Changing a nanobody against an HTH HARE-type domain

A tryptophan on one of the target's helices was the most distinctive residue of this site, a broad aromatic ring with a tyrosine and a leucine nearby and a lysine on an adjoining loop. The target was an HTH HARE-type domain-containing protein from the Parcubacteria group, and the binder was a nanobody.

Target sequence: MTKKLSFSDAAYEILRQTNEALSSVELVDIALLKGLIETKGKTPEATMWSVLYLEGQRNGTKSRFILIGKDKWALSEWGKETIQVEIEKYNKDTQEIQLKI

Starting nanobody: QVQLVESGGGLVQAGGSLRLSCTASGYTFPPVLMAWYRQAPGKERELVAAIALDGDTDYADSVKGRFTISRDNTKNTVSLQMDSLKPEDTAVYYCNAIDLDDGSPEIDDFWGQGTQVTVSS

Predicted structure:
Amino acid sequence: MTKKLSFSDAAYEILRQTNEALSSVELVDIALLKGLIETKGKTPEATMWSVLYLEGQRNGTKSRFILIGKDKWALSEWGKETIQVEIEKYNKDTQEIQLKI
Amino acid sequence: QVQLVESGGGLVQAGGSLRLSCTASGYTFPPVLMAWYRQAPGKERELVAAIALDGDTDYADSVKGRFTISRDNTKNTVSLQMDSLKPEDTAVYYCNAIDLDDGSPEIDDFWGQGTQVTVSS
Repeated sequence: MTKKLSFSDAAYEILRQTNEALSSVELVDIALLKGLIETKGKTPEATMWSVLYLEGQRNGTKSRFILIGKDKWALSEWGKETIQVEIEKYNKDTQEIQLKI
Repeated sequence: QVQLVESGGGLVQAGGSLRLSCTASGYTFPPVLMAWYRQAPGKERELVAAIALDGDTDYADSVKGRFTISRDNTKNTVSLQMDSLKPEDTAVYYCNAIDLDDGSPEIDDFWGQGTQVTVSS
């Protein structure tokens, strides 16, 4: 009865529901907890990262996902203001590079 | 400093085969993703094939069934077996590796110098 999702579709569903940027580790943990995916490998977080990154490489501006920094994933559909909020959260968490604009 | 060294390019007749190889050095951990891109004259660079740390693969539709990507994480080597080559496969092929360096807030994206593949008709 329950159908497993691809890693990218699971990430989309999770991000759409949480409405906040998440790391590949967080996405895998939530996806496994909710029974959305199955994992065959020892490093599902690397698989998640790679799948989301490659969607960007194939689709460019049409990708559903935006990478913030090293490993925070947002949805492009959230719009610029929401994504900027997530960028500021990332900068704070990484002991921020001070921006002079 | 990370360095990527490609080998295996050359001239081959249509229907022939080549095997590209790329070795990454200077990494602390195996790259999260290794890939081959290609660029033909007058065209934009395109993703050909990619392989994740756990062996999960992705291929451009134009090469599915003809090309096979593989990696050896103990040597940080990625290979591309190219069979049934066509003149449209003629391009410079670039090795790409992505390292999630723990000392940087951004991804580290490394490229080889490229190796020419020419497929004559």

Everything said here about structures and binding comes from computational prediction, not measurement. Residues are numbered sequentially along each chain, without an antibody numbering scheme.

At the start, the nanobody's CDR1 lay against the target's helical Ala46, Trp49, Tyr53 and Leu54. CDR2 reached target Thr47 and Arg58, while CDR3 ran from Trp49 to the loop carrying Lys70. Each step changed the best design so far and was compared with it.

The first step, Tyr59Asp in CDR2, left predicted affinity about the same. Both residues hydrogen-bonded to target Arg58 through the backbone, which probably explains why the side chain mattered little. The starting design was retained.

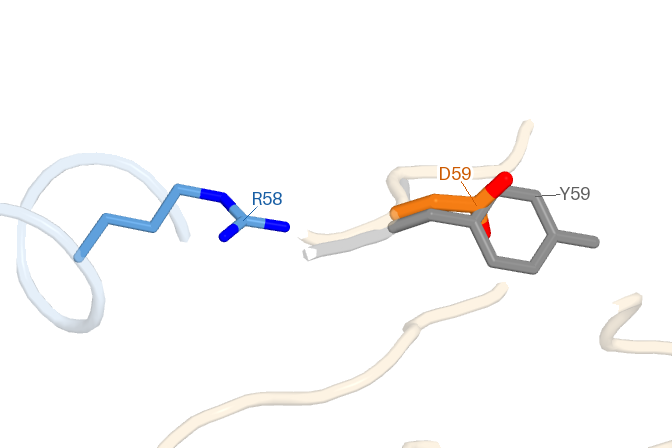
Tyr59Asp beside target Arg58, with the old side chain gray, the new one orange and target residues blue. Only one of the repeated predictions is pictured each time, with dashes for its possible hydrogen bonds; some don't hold up in repeat predictions, and the text doesn't count them.

Val32Arg/Asp54Ala/Ile107Pro was expected to reduce affinity greatly. In CDR1, arginine still met target Ala46 and Trp49, and in CDR3, proline kept Leu67 and Lys70 while adding Trp49. Alanine in CDR2 could not make the aspartate's hydrogen bond to target Thr47. The binder's Leu100 also lost target Lys70, although its Asp102 gained a salt bridge there. The missing hydrogen bond or a charge on a nonpolar patch may have been costly, but neither was tested alone.

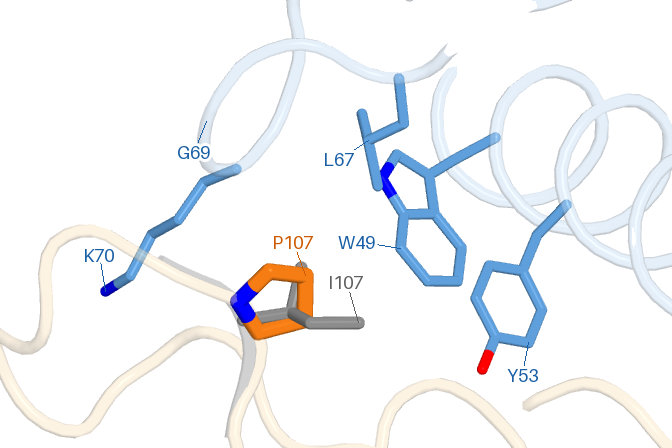
Ile107Pro with target Trp49, Tyr53, Leu67, Gly69 and Lys70.

With Asp54Ile/Asp102Pro/Ile107Asn, predicted binding was much weaker. The complex could not be modelled reliably, so only the old contacts offered clues. The binder gave up the side chain that bonded to target Thr47 and put a polar amide where isoleucine had covered Leu67 and Lys70. Its Asp102 had only brushed that lysine.

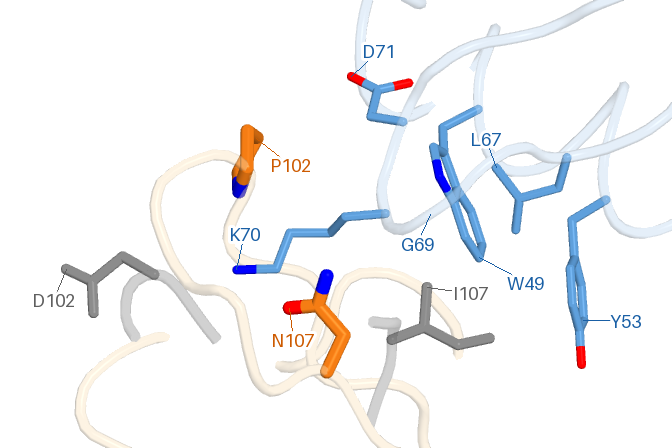
Ile107Asn and Asp102Pro laid onto the earlier design's pose, near target Trp49, Leu67 and Lys70.

Ile98Val/Ile107Glu, both in CDR3, also gave a far lower predicted affinity and no trustworthy placement. Valine shortened a side chain that had rested on target Trp49 and Tyr53. Glutamate might seem a natural partner for target Lys70, but the isoleucine it replaced had made nonpolar contact with that lysine and Leu67. Either change could have weakened the hydrophobic fit.

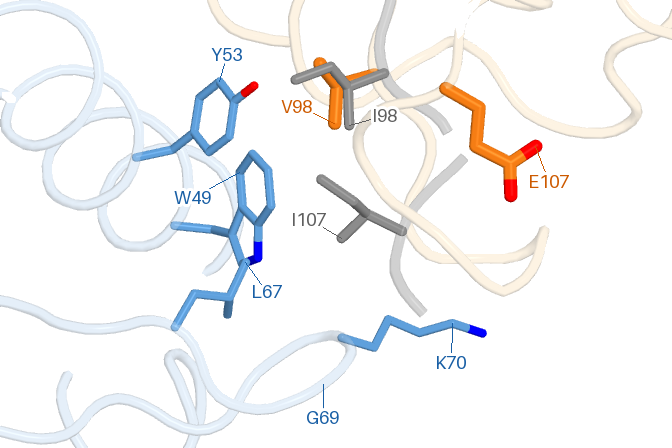
Ile107Glu and Ile98Val laid onto the earlier design's pose, with target Trp49, Tyr53, Leu67 and Lys70.

The Asp54Ser/Ile107Asp variant was expected to be a much weaker binder. Its position on the target was uncertain. Serine can hydrogen-bond, but it is shorter than the aspartate that had reached target Thr47, and the new aspartate brought a charge toward Leu67. The two effects could not be separated.

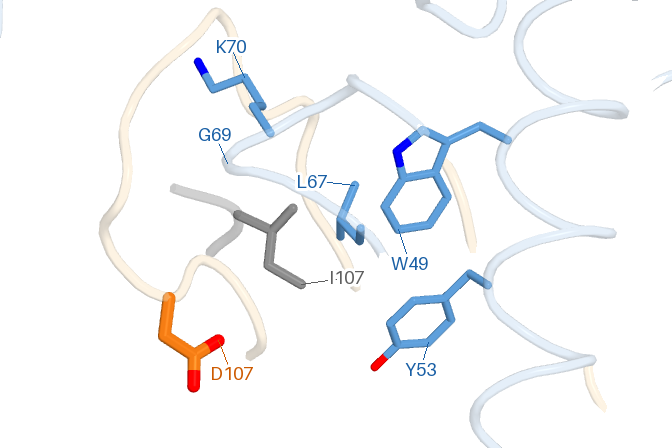
Ile107Asp laid onto the earlier design's pose, near target Trp49, Leu67 and Lys70.

Predicted affinity was far lower for Val32Ile/Asp54Met/Asp58Glu. No dependable complex emerged. Isoleucine added a little bulk beside target Ala46 and Trp49, methionine removed the polar partner of Thr47, and glutamate lengthened the binder's half of a salt bridge with target Arg58. Keeping a charge does not guarantee keeping its geometry, though which change mattered was unclear.

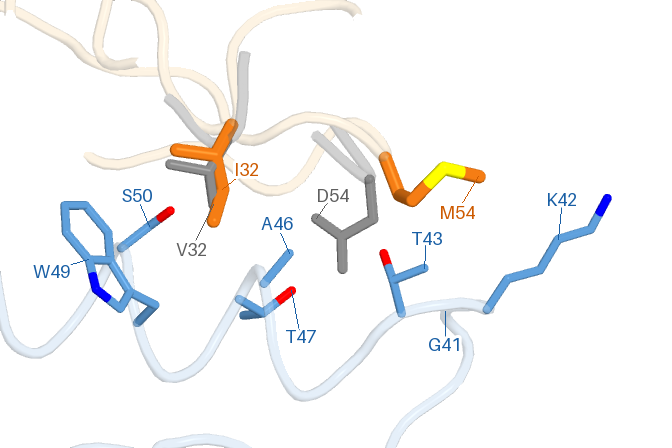
Val32Ile and Asp54Met with target Thr43, Ala46, Thr47 and Trp49.

Leu100Pro/Ser104Asp/Ile107Tyr was expected to reduce affinity sharply. The model could not settle how this variant sat. The binder's Leu100 had touched target Trp49 and Lys70, its Ser104 backbone had bonded to Lys70, and its Ile107 had lain against Leu67 and Lys70. A backbone restraint, a new charge and a large ring together may have distorted CDR3.

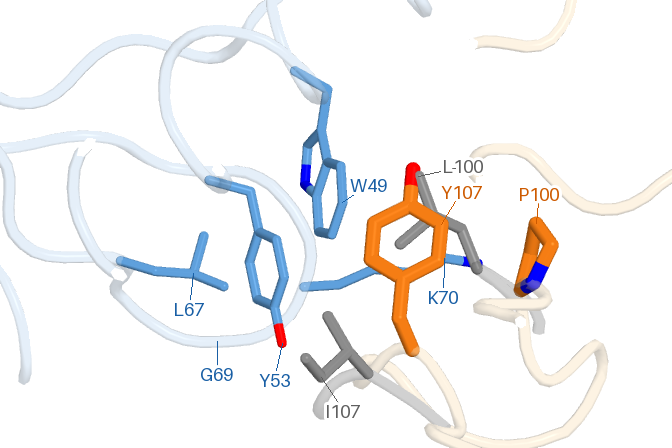
Ile107Tyr and Leu100Pro with target Trp49, Tyr53, Leu67 and Lys70.

Asp101Tyr/Glu106Asp made no appreciable difference to predicted binding. The backbone hydrogen bond from binder position 101 to target Lys70 disappeared, but the binder's Asp102 formed a salt bridge with that lysine, perhaps in compensation. Position 106 stayed at the fringe of the target's loop. The starting design remained the best design so far.

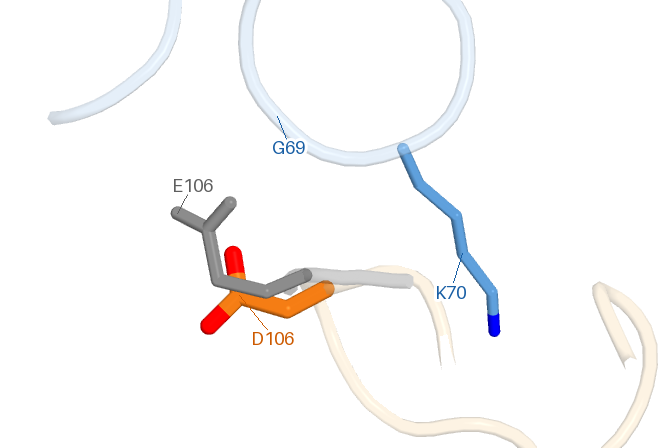
Glu106Asp near target Gly69 and Lys70.

Val32Ile/Asp108Leu was expected to enhance affinity. Isoleucine met the same target residues as valine, Ala46 and Trp49, and its extra carbon may have filled that nonpolar patch better. Position 108 in CDR3 had no lasting contact with the target before or after, so any contribution was probably indirect. Both changes were carried forward.

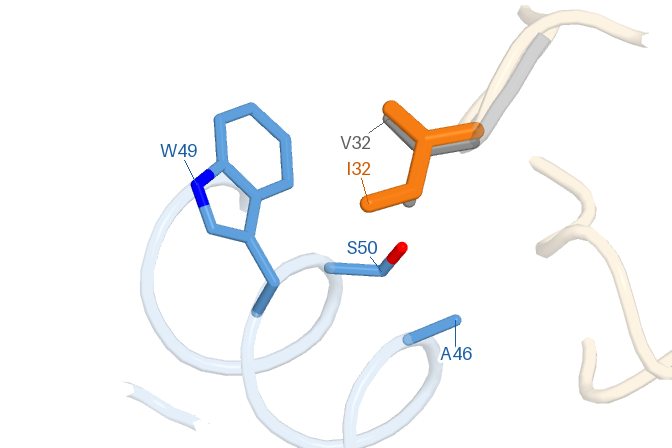
Val32Ile with target Ala46, Trp49 and Ser50.

For Asp54His/Ser104Gln, predicted binding was much weaker. The nanobody could not be placed with confidence. Histidine replaced the small acidic partner of target Thr47 with a ring, while glutamine enlarged a residue whose backbone had bonded to target Lys70. Every replacement of the binder's Asp54 so far had accompanied a large predicted loss, though always alongside other changes.

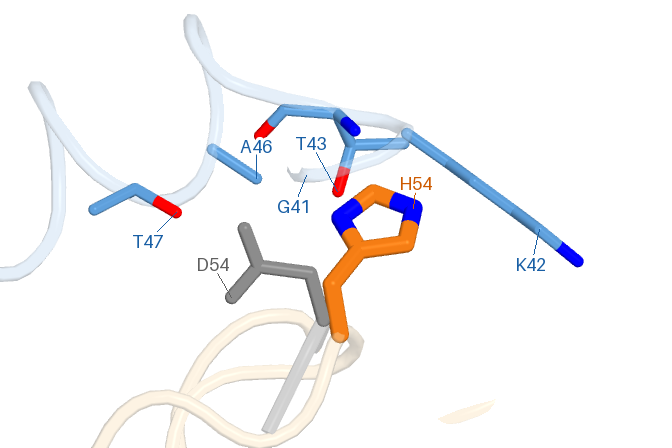
Asp54His laid onto the earlier design's pose, near target Gly41, Lys42, Thr43 and Thr47.

Phe29Gly/Ile32Pro/Gly103Asp was expected to be a far weaker binder. Proline at position 32 let go of target Ala46 and Trp49 and only grazed Ser50. The binder's Asp58 also lost contact with target Leu54, while its Ile107 picked up Leu67. Positions 29 and 103 made no consistent contact in either design, making the uncovered patch beside the tryptophan the most plausible cause.

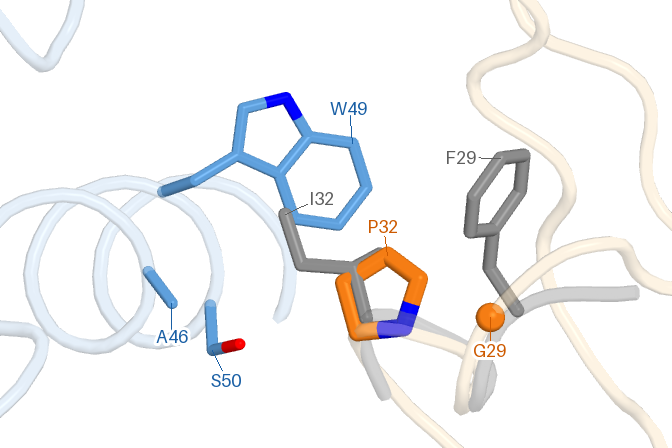
Ile32Pro and Phe29Gly with target Ala46, Trp49 and Ser50.

Leu33Ala alone, in CDR1, was expected to reduce affinity greatly. The leucine had rested against target Tyr53 and Leu54, and without it no reliable binding mode was found. This loss could be assigned to one position. Alanine's methyl group was probably too short to cover those hydrophobic side chains.

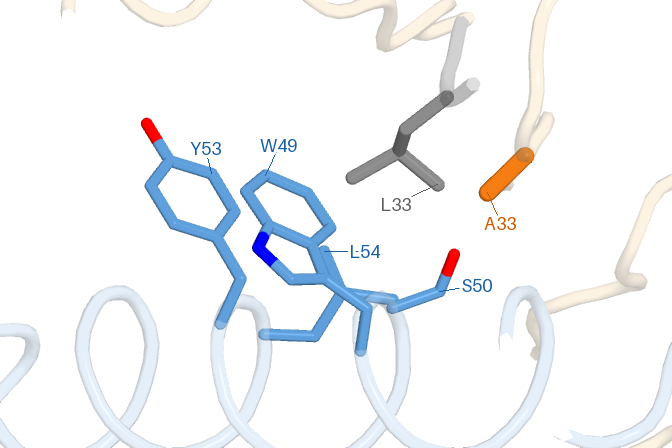
Leu33Ala with target Trp49, Ser50, Tyr53 and Leu54.

Predicted affinity was higher after Asp109Asn in CDR3. Both residues made only glancing contact with target Tyr53, so the contacts did not explain the gain. Removing a negative charge near the aromatic ring, with little change in shape, may have helped. This became the best design so far.

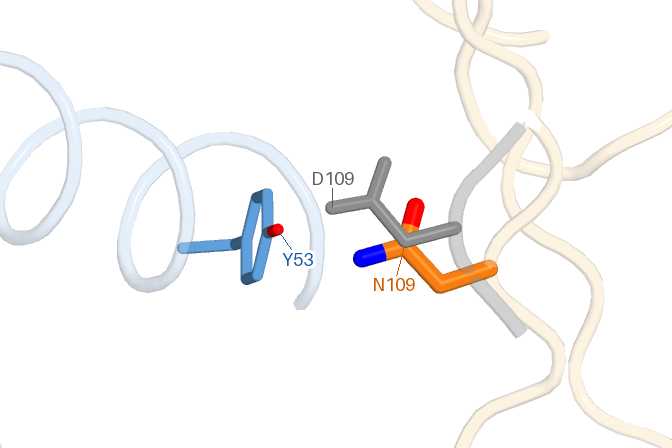
Asp109Asn beside target Tyr53.

Pro31Phe/Asp56Pro/Ile107Pro gave stronger predicted binding. Position 31 stayed clear of the target, position 56 still skimmed Thr47, and Pro107 met Trp49 and Lys70 as isoleucine had in the preceding design. The differences lay elsewhere: the binder's Leu33 gained target Ser50, and its Asp54 traded the bond to Thr47 for one to the Lys42 backbone, also touching Gly41. The prolines may have favored useful loop shapes, but no change was isolated. All three were kept, and Ile107Pro was evidently tolerable here despite the predicted loss in the second step.

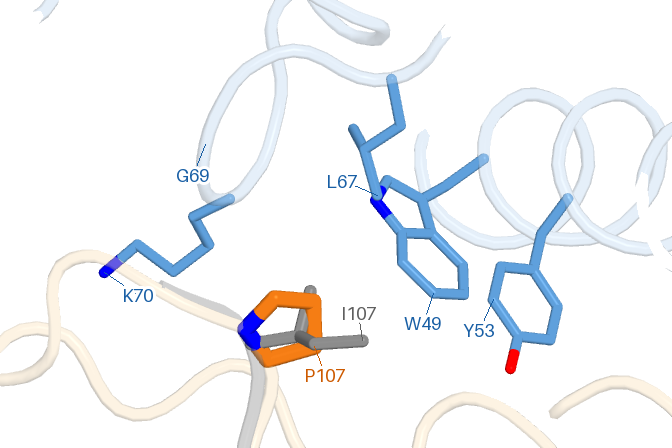
Ile107Pro with target Trp49, Tyr53, Leu67, Gly69 and Lys70.

After Tyr59Asp/Ser104Ala, predicted affinity was essentially unchanged. Alanine preserved the backbone hydrogen bond to target Lys70, suggesting that the serine hydroxyl was dispensable. Position 59 only brushed target Arg58 with either residue, and the binder's Asp58 regained contact with Leu54. Neither change was adopted.

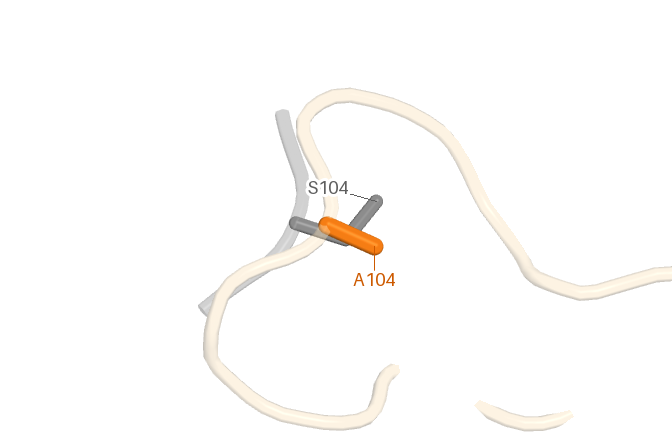
Ser104Ala, with no target residue close enough to be drawn.

Leu53His/Leu100Gly was expected to be a much weaker binder. Histidine in CDR2 loosened the leucine's contact with target Ala46, while glycine abandoned Trp49 and scarcely reached Lys70. Backbone bonds from the binder's Leu47 to target Arg58 and from its Asp101 to Lys70 also vanished. Binder Asp102 gained a salt bridge to Lys70 and Asn109 a hydrogen bond to Tyr53, but these apparently could not offset the losses.

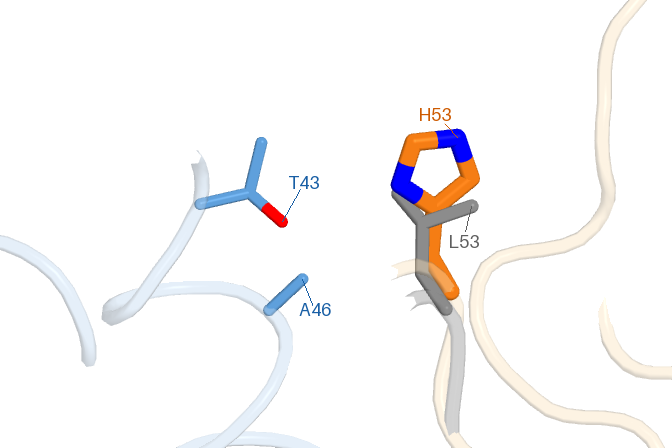
Leu53His near target Thr43 and Ala46.

With Leu33Pro/Asp102Tyr/Ser104Phe, predicted affinity was far lower. Proline touched target Trp49 and Ser50 but left Tyr53 and Leu54. Tyr102 moved away from target Lys70, and Phe104 exchanged the backbone bond to that lysine for contacts with target Thr94, Ile97 and Gln98. Another backbone bond to Lys70 passed from binder Asp101 to Leu100. The result fitted a need for leucine's reach at position 33, although the CDR3 changes may have contributed.

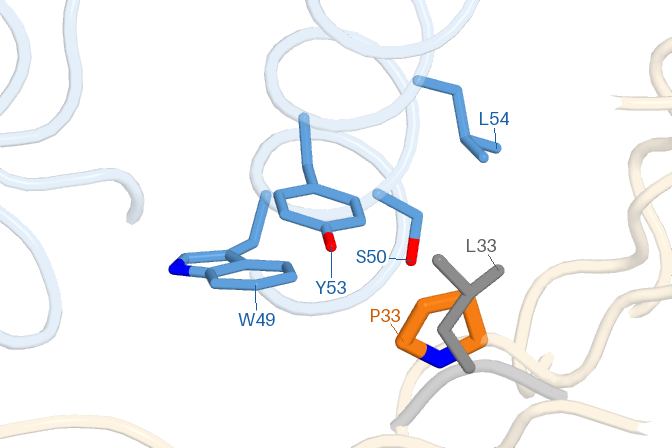
Leu33Pro with target Trp49, Ser50, Tyr53 and Leu54.

Phe29Gly/Ala52Leu was expected to enhance affinity. In CDR2, alanine had hardly reached target Ser50, whereas leucine lay against both Thr47 and Ser50, and the binder's Leu53 shifted from target Ala46 to Thr43. Position 29 remained outside the interface. Filling spare room along the helix was the likelier benefit, though the changes were not tested separately. Both were kept.

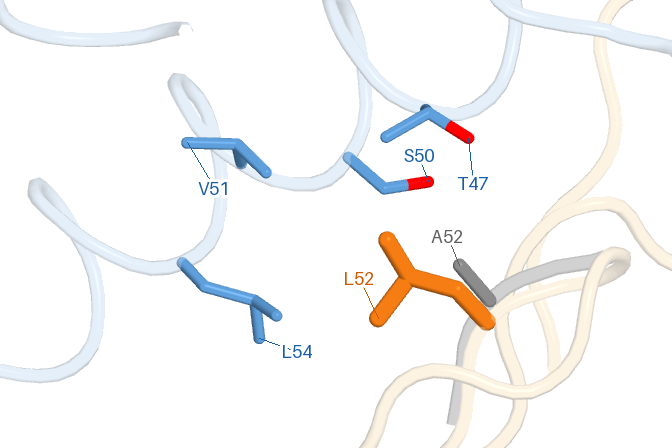
Ala52Leu with target Thr47, Ser50, Val51 and Leu54.

That design was the best overall, with a confidently modelled interface and much stronger predicted binding than the start. It carried Phe29Gly/Pro31Phe/Val32Ile/Ala52Leu/Asp56Pro/Ile107Pro/Asp108Leu/Asp109Asn.

Final nanobody: QVQLVESGGGLVQAGGSLRLSCTASGYTGPFILMAWYRQAPGKERELVAAILLDGPTDYADSVKGRFTISRDNTKNTVSLQMDSLKPEDTAVYYCNAIDLDDGSPEPLNFWGQGTQVTVSS

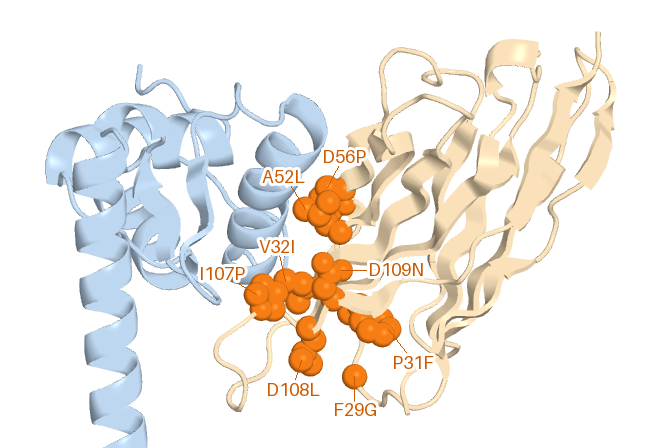
The whole final complex, with the target pale blue, the binder pale orange and side chains that differ from the start as orange spheres.

For this target, the predictions favored nonpolar cover over Trp49, Tyr53 and Leu54, supplied by the binder's Ile32, Leu33, Ala50, Ile98, Leu100 and Pro107. Leucine at binder position 33 had the most direct support. They also favored a larger aliphatic residue at binder position 52, against target Thr47 and Ser50, and asparagine over aspartate at 109, near Tyr53.

Around this patch, the favored design kept polar partners: binder Asp54 for target Lys42 and Thr43, framework Tyr37 for Gln57, and Asp58 for Arg58. Target Lys70 was held by nonpolar contact and by backbone bonds from binder positions 101, 104 and 105, and a salt bridge to it never accompanied a predicted gain. Binder position 59 tolerated aspartate, and 104 tolerated alanine.

The predictions argued most clearly against shrinking the binder's Leu33. With less certainty, because the changes came in groups, they disfavored replacing Asp54, shortening Ile98 or Leu100, placing arginine or proline at 32, using large side chains at 104, and putting polar or charged ones at 107.